Editing a minibinder against arsenate reductase

The starting design was an 84-residue minibinder against arsenate reductase. Every structure and binding effect described here was computed, and none was measured.

Target: MDDAEAWVPDACTLPTADRPFRVAEFDDLLAGAVRHRPEHTRLVLELEPRPEVAARAADLAVRETGCCSFFTFELTATGGALSLAISVPRSRAEVLDALATR

Starting binder: KIDEKLAAKALAIAQKALKEALEFEGLEFKMIASGGSFTLSFEDKEDGATLDAFFDLFDEEDAEKDLEKFSKKADKILKRKKKK

The predicted pose of the binder on its target:
């Protein structure tokens, strides 16, 4: 039976109490974003170009990088646009599938 | 274990740079976060000023100094943008 949080990697040492909080943070960014999946290993979110959105995206990237080493986050602010690209190794593409369908 | 104080400092610097890059035309900021490491890039595309830094959150001795150096140089670029 798959857990609703199946996107969280097995190797992640994130305390259980933090998992629901991170799912909500991802959902908040996803809800306000235009989503692109250029590759099975890469999910791109075009975010609302507002400072508070940028701050939340940066906070998420920093906290996830400290927990789950297989994510690569690229957060870019240029030309009045804000984007967050999330990449994983090919062996972890199921994590992006779970994120993209939320 | 990552150094949480260093991560918080890097985050504050990145958040400030993101805000300025969204506010001022011709600025670009990029943060690449992977495996506990950060690459920060800041560029003024109008005058060609560029600034790059790499940081390891696993308690690197030089990381804090490099973050302060990045922050000060970014502030110089921003001051030039704010002059009228």
């Amino acid at each position: 039976m798959d857990d609703a949080e199946a996107w969280v990697p097995d190797a992640c040492t994130l305390p259980t109490a933090d998992r629901p909080f991170r799912v909500a943070e991802f959902d908040d960014l996803l809800a306000g974003a235009v989503r692109h999946r250029p590759e099975h290993t890469r999910l791109v979110l075009e975010l609302e170009p507002r400072p508070e959105v940028a701050a939340r995206a940066a906070d998420l990237a920093v906290r996830e990088t400290g927990c789950c080493s297989f994510f690569t986050f690229e957060l870019t602010a240029t030309g009045g646009a804000l984007s967050l690209a999330i990449s994983v190794p090919r062996s972890r593409a199921e994590v992006l599938d779970a994120l993209a369908t939320r | 274990k990552i150094d949480e104080k260093l991560a918080a400092k890097a985050l504050a610097i990145a958040q400030k740079a993101l805000k300025e890059a969204l506010e001022f035309e011709g600025l670009e900021f990029k943060m690449i976060a992977s495996g506990g490491s950060f690459t920060l890039s800041f560029e003024d595309k109008e005058d060609g000023a560029t600034l790059d830094a790499f940081f390891d959150l696993f308690d690197e001795e030089d990381a804090e100094k490099d973050l302060e150096k990045f922050s000060k140089k970014a502030d110089k670029i921003l001051k030039r943008k704010k002059k009228k």

The binder's first strand paired with the target's backbone at Phe73, Leu75 and Ala77, while its first helix lay along the target helix spanning Pro51 to Gly66. Below, edited residues belong to the binder, and the residues they touch belong to the target. The baseline is the best design so far.

Round 1 was Leu22Ser + Glu28Gln + Phe38Ile + Lys45Asn. Leu22 had rested against target Pro49, Arg50 and Ala77, Glu28 had hydrogen-bonded to Thr78, and Phe38 had touched Val62. Predicted binding weakened relative to the baseline. Ser22 only grazed Gly80 and Gln28 lost the hydrogen bond. Serine may be too small and polar to replace leucine here.

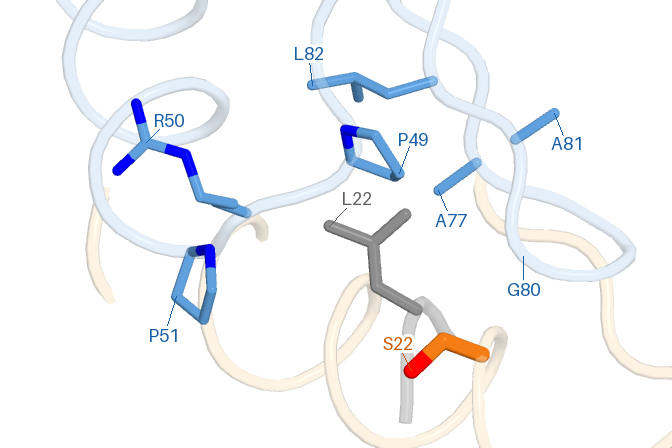
Leu22Ser near target Pro49, Arg50, Ala77 and Gly80, with the old side chain gray, the new one orange and target residues blue. Each close-up shows one of several predicted models, with close polar atoms joined by dashes; only those that persist from model to model count as bonds in the text.

Round 2, Leu22Tyr + Ser37Tyr, replaced the same leucine and a serine that brushed target Thr65. With these edits, modelled binding went down. Tyr22 hydrogen-bonded to the Pro49 backbone but left Arg50 and Ala77, suggesting that the ring fitted less well than leucine.

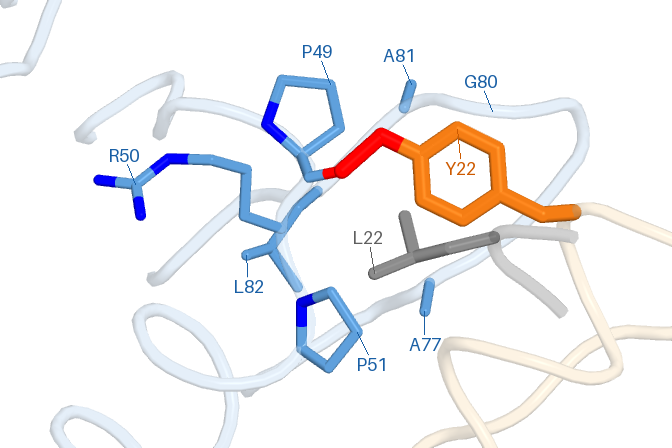
Leu22Tyr near target Pro49, Arg50, Ala77 and Gly80.

Round 3, Ala21Ser + Ala33Ile, changed alanines lying against target Ala77 and Thr65, respectively. Afterwards, the binder was predicted to bind about as strongly as before. Ile33 also reached Ala61 and Val62, so there seemed to be room for it, but the baseline stayed.

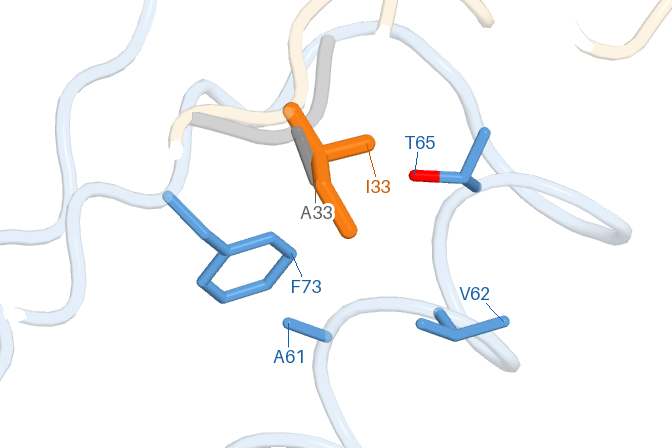
Ala33Ile with target Ala61, Val62, Thr65 and Phe73.

Round 4 was Ile2Asp + Leu11Ala + Leu22Glu + Met31Arg. Ile2 had touched target Gly66, Leu11 had covered Ala58, Asp59 and Val62, and Met31 had met Ala58, Val62 and Leu75. Relative to the baseline, this variant was expected to bind far worse, and it had no reliable bound arrangement. Trading greasy side chains for charges and an alanine plausibly undid the hydrophobic interface.

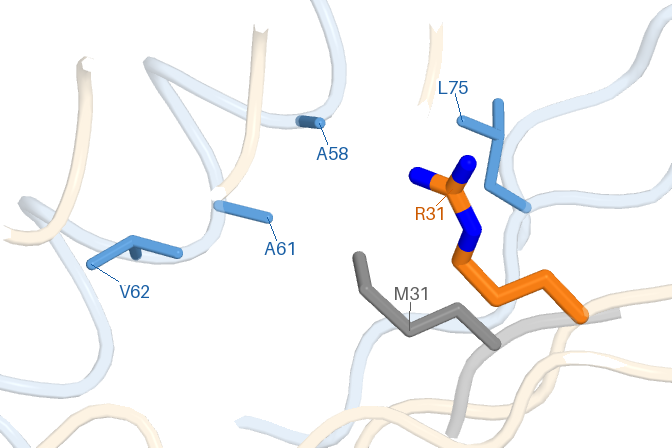
Met31Arg with target Ala58, Ala61, Val62 and Leu75.

Round 5 was Gln15Tyr + Glu28Tyr + Phe29Leu + Lys30Ile. Gln15 had hydrogen-bonded to the target's Ala55 backbone, Glu28 to Thr78 and the Phe29 backbone to Ala77, while Lys30 touched Thr76. Compared with the baseline, the variant showed a loss of predicted affinity. Both tyrosines gave up their predecessors' hydrogen bonds, a possible cost that new contacts elsewhere apparently did not offset.

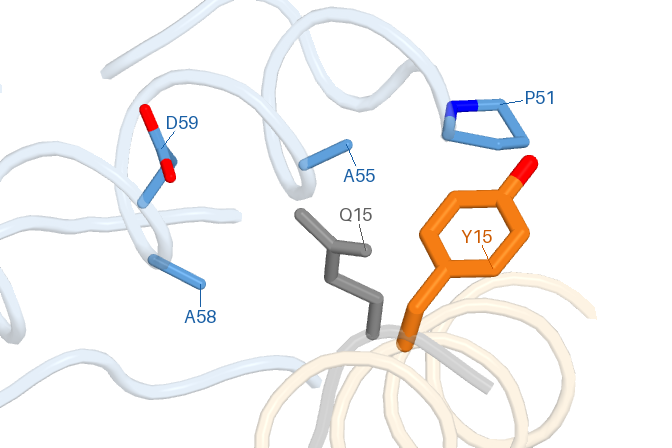
Gln15Tyr with target Pro51, Ala55, Ala58 and Asp59.

Round 6, Glu28Leu + Phe29Ala, changed the strand residues bonded to target Thr78 and Ala77. The binding prediction weakened sharply, and the complex could not be placed with confidence. Phe29 had bonded through its backbone, so its side chain may have helped by supporting the binder's own strand.

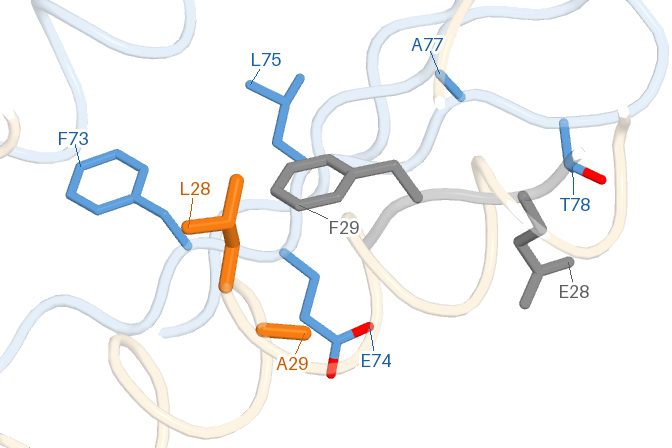
Glu28Leu + Phe29Ala laid onto the earlier design's pose, near target Leu75, Ala77 and Thr78.

Round 7, Lys19Glu + Leu22Ser + Phe29Asp + Phe38Tyr, replaced residues touching target Pro51, Pro49, Ala77 and Val62, respectively. Computed binding fell steeply, again without a dependable pose. Losing hydrophobic bulk at binder positions 22 and 29 was a likely cause, though neither edit was tested alone.

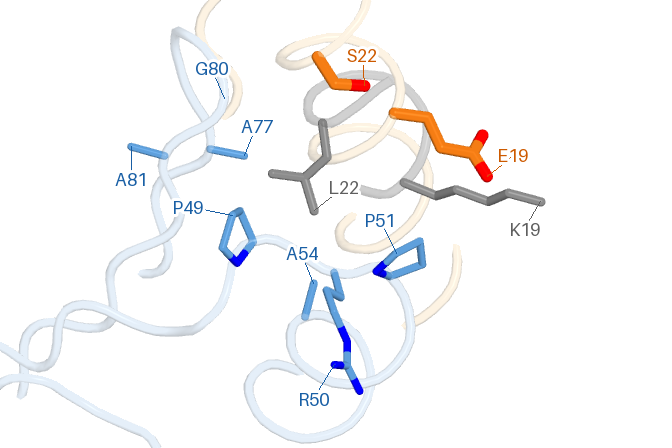
Leu22Ser + Lys19Glu near target Pro49, Arg50, Pro51 and Ala77.

Round 8, Leu11His + Lys19Leu + Ala21Phe + Met31Tyr, changed both residues covering target Ala58 and those touching Pro51 and Ala77. Following these edits, the binder was predicted to bind much more weakly. His11 lost Val62, Tyr31 lost side-chain contact with Ala58 and Leu75, and Phe21 hardly reached Ala77. The rings may have been too bulky for this close fit.

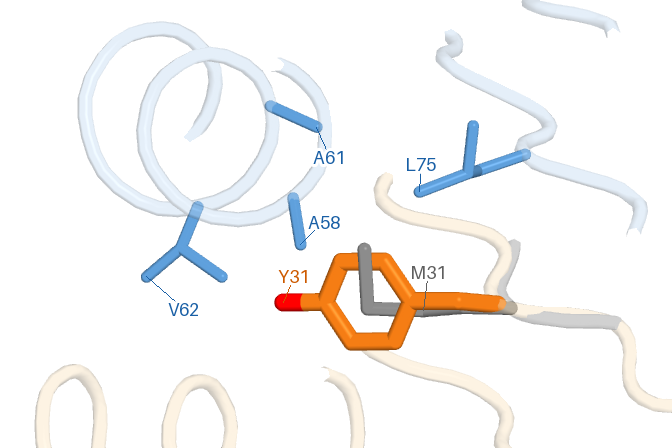
Met31Tyr with target Ala58, Ala61, Val62 and Leu75.

Round 9, Met31Leu + Lys45Gln, revisited that methionine and changed a lysine skimming target Thr78. Relative to the baseline, expected binding was about the same. Leu31 kept Ala58 and its backbone bond to Leu75, and Gln45 hydrogen-bonded to Thr78. Leucine seemed an acceptable substitute, but the pair was not kept.

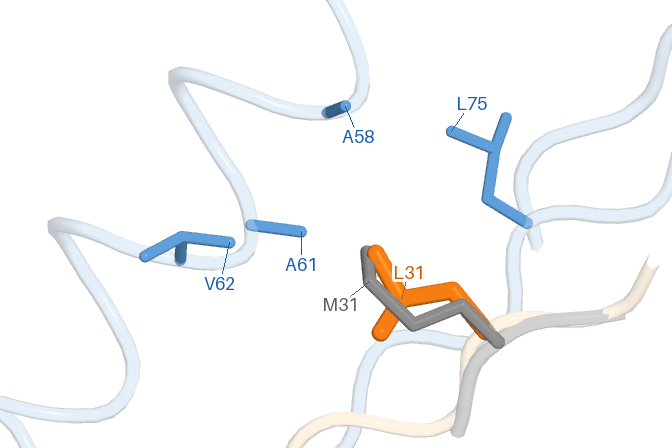
Met31Leu with target Ala58, Ala61, Val62 and Leu75.

Round 10, Met31Leu + Phe38Ile, changed two residues that both touched target Val62. Compared with the baseline, the variant showed a gain in predicted affinity, and both edits were carried forward. Leu31 sat against Ala58 and Leu75, while Ile38 only brushed Val62 and Thr65. The contacts did not explain the gain, and neither edit had brought one in earlier combinations.

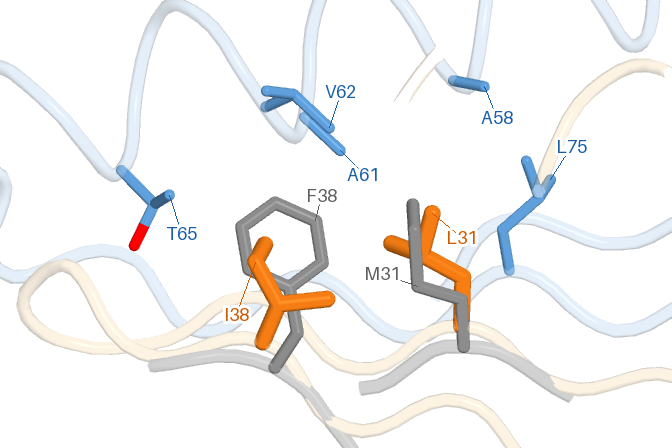
Met31Leu + Phe38Ile with target Ala58, Val62, Thr65 and Leu75.

Round 11, Leu22Met + Leu57Ile, changed the leucine beside target Pro49 and another that grazed Val62 and Thr65. The binding prediction was essentially unchanged. Met22 kept Pro49 and Arg50 and traded Ala77 for Leu82, while Ile57 settled on Val62. A flexible, nonpolar chain could apparently stand in at position 22.

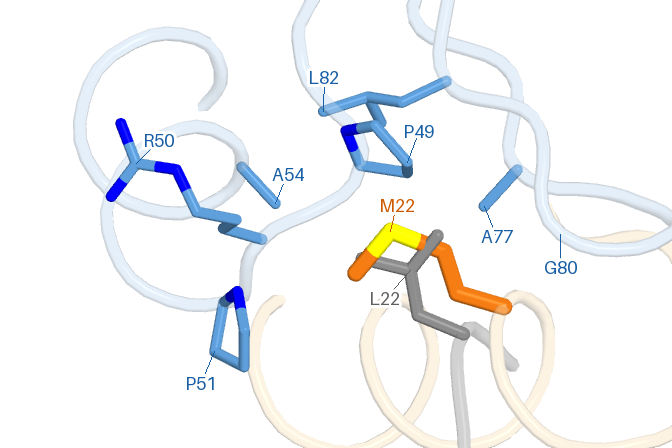
Leu22Met near target Pro49, Arg50, Ala77 and Leu82.

Round 12 was Leu18Arg + Leu31Phe + Ala33Leu + Ser37Leu. Leu18 and Leu31 had both touched target Leu75, and Ala33 had lain against Ala61 and Thr65. With these edits, modelled binding dropped sharply. Arg18 lost Leu75, and although Phe31 and Leu33 both reached Val62, binder Gln15 came away from Ala55. Charge and crowding may have displaced the helix.

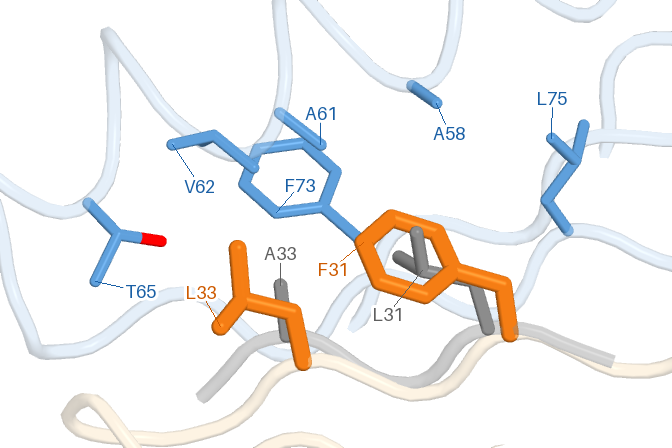
Ala33Leu + Leu31Phe with target Ala58, Ala61, Val62, Thr65 and Leu75.

Round 13, Ile2Phe + Lys19Met + Leu22Phe + Leu31Ile, replaced residues on target Gly66, Pro51, Pro49 and Leu75, respectively. Afterwards, the binder was predicted to bind more weakly. Phe22 gained Ala54 and Leu82 but lost Arg50, and the other new residues kept the old contacts. As with tyrosine, a ring at position 22 may have fitted poorly.

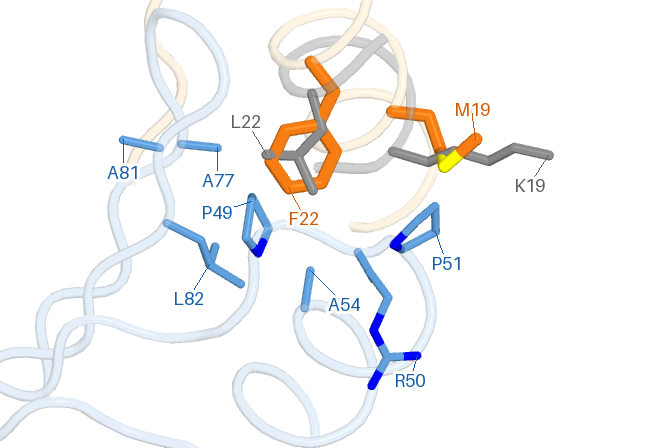
Leu22Phe + Lys19Met near target Pro49, Pro51, Ala54, Ala77 and Leu82.

Round 14 was Ala7Val + Phe29Leu + Ser34Glu + Asp62Lys. Ala7 had skimmed target Val62, Phe29 had paired with Ala77, and Ser34 had hydrogen-bonded to Thr65 and Thr72, while binder Asp62 made no lasting contact. Relative to the baseline, this variant was expected to bind better, and all four edits were kept. Val7 now leaned on Arg63, and Leu29 and Glu34 preserved the old bonds. The added packing may have helped, but no edit could be credited alone.

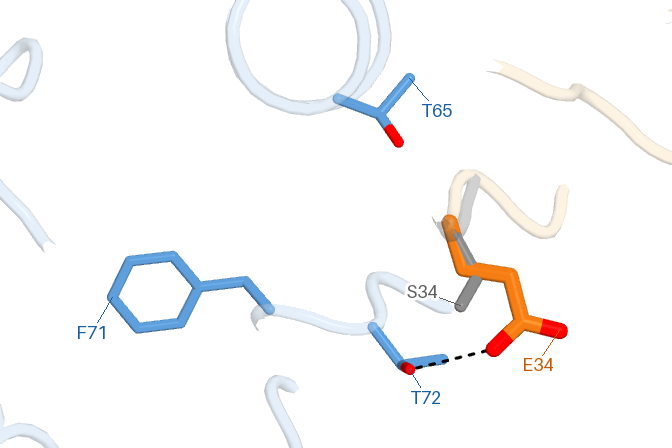
Ser34Glu with target Thr65, Phe71 and Thr72.

Round 15 was Lys19Ala + Leu29Phe + Phe55Val + Phe58Tyr. Lys19 had touched target Pro51, Leu29 had paired with Ala77, and binder Phe58 had grazed Gly66 and Cys68. Compared with the baseline, the variant showed no real change in predicted affinity. Tyr58 hydrogen-bonded to the Gly66 backbone, but binder Lys30 lost a salt bridge to Glu74. Either hydrophobic residue seemed to serve at position 29.

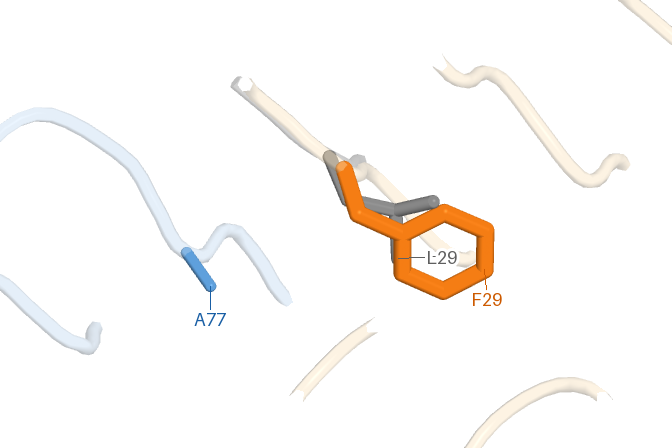
Leu29Phe beside target Ala77.

Round 16, Gln15Asp + Glu28Gln + Ala33Val + Ile38Leu, changed the residues hydrogen-bonded to target Ala55 and Thr78 and those against Ala61 and Val62. The binding prediction held about level. Both hydrogen bonds disappeared while Val33 gained Val62, so those bonds were either dispensable or compensated for.

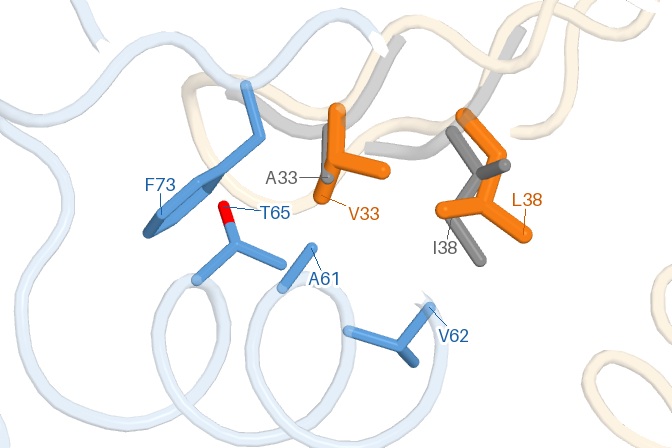
Ala33Val + Ile38Leu with target Ala61, Val62, Thr65 and Phe73.

Round 17, Lys1His + Ser37Ala, changed a residue with no persistent target contact and the serine brushing target Thr65. With these edits, computed binding stayed about where it was. Contacts were unchanged, as might be expected at the rim.

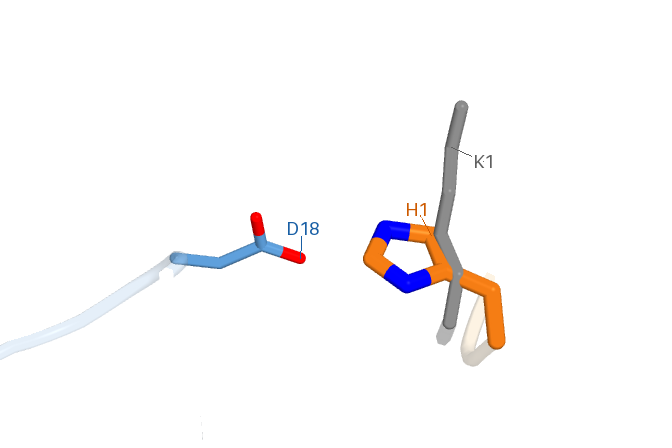
Lys1His shown with target Asp18.

The best design came from round 14 and carried Ala7Val + Phe29Leu + Met31Leu + Ser34Glu + Phe38Ile + Asp62Lys. It was predicted to bind better than the start, with a confidently modelled interface that included salt bridges from binder Glu4 to target Arg63 and from binder Lys30 to target Glu74.

Final binder: KIDEKLVAKALAIAQKALKEALEFEGLELKLIAEGGSITLSFEDKEDGATLDAFFDLFDEEKAEKDLEKFSKKADKILKRKKKK

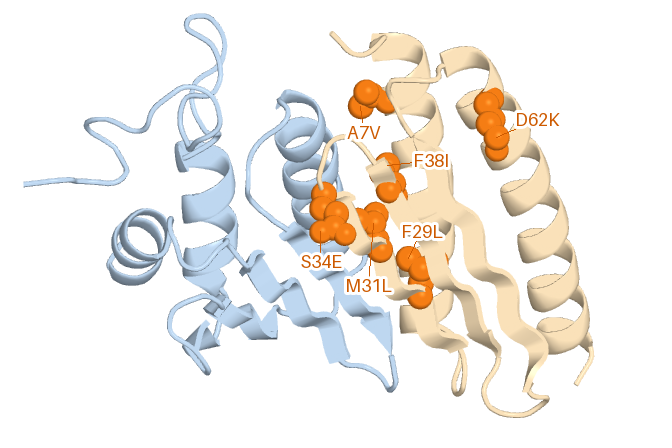
The final complex, with the target pale blue, the binder pale orange and the side chains that differ from the start as orange spheres.

For this target, the predictions favored a strand pairing through binder positions 29, 31 and 33 with target Ala77, Leu75 and Phe73, beside a helix covering the target's nonpolar surface with Leu11, Leu18 and Leu22. They favored leucine or methionine at 22 and 31, leucine or phenylalanine at 29, and alanine, valine or isoleucine at 33, with Ile38 alongside Leu31. Polar residues suited the edges, near target Arg63, Thr72, Glu74 and Thr78. Although edits were always tested in groups, the predictions argued against charges at binder positions 18, 22, 29 and 31, aromatic rings at 22 and 31, and very small side chains at 11, 22 and 29.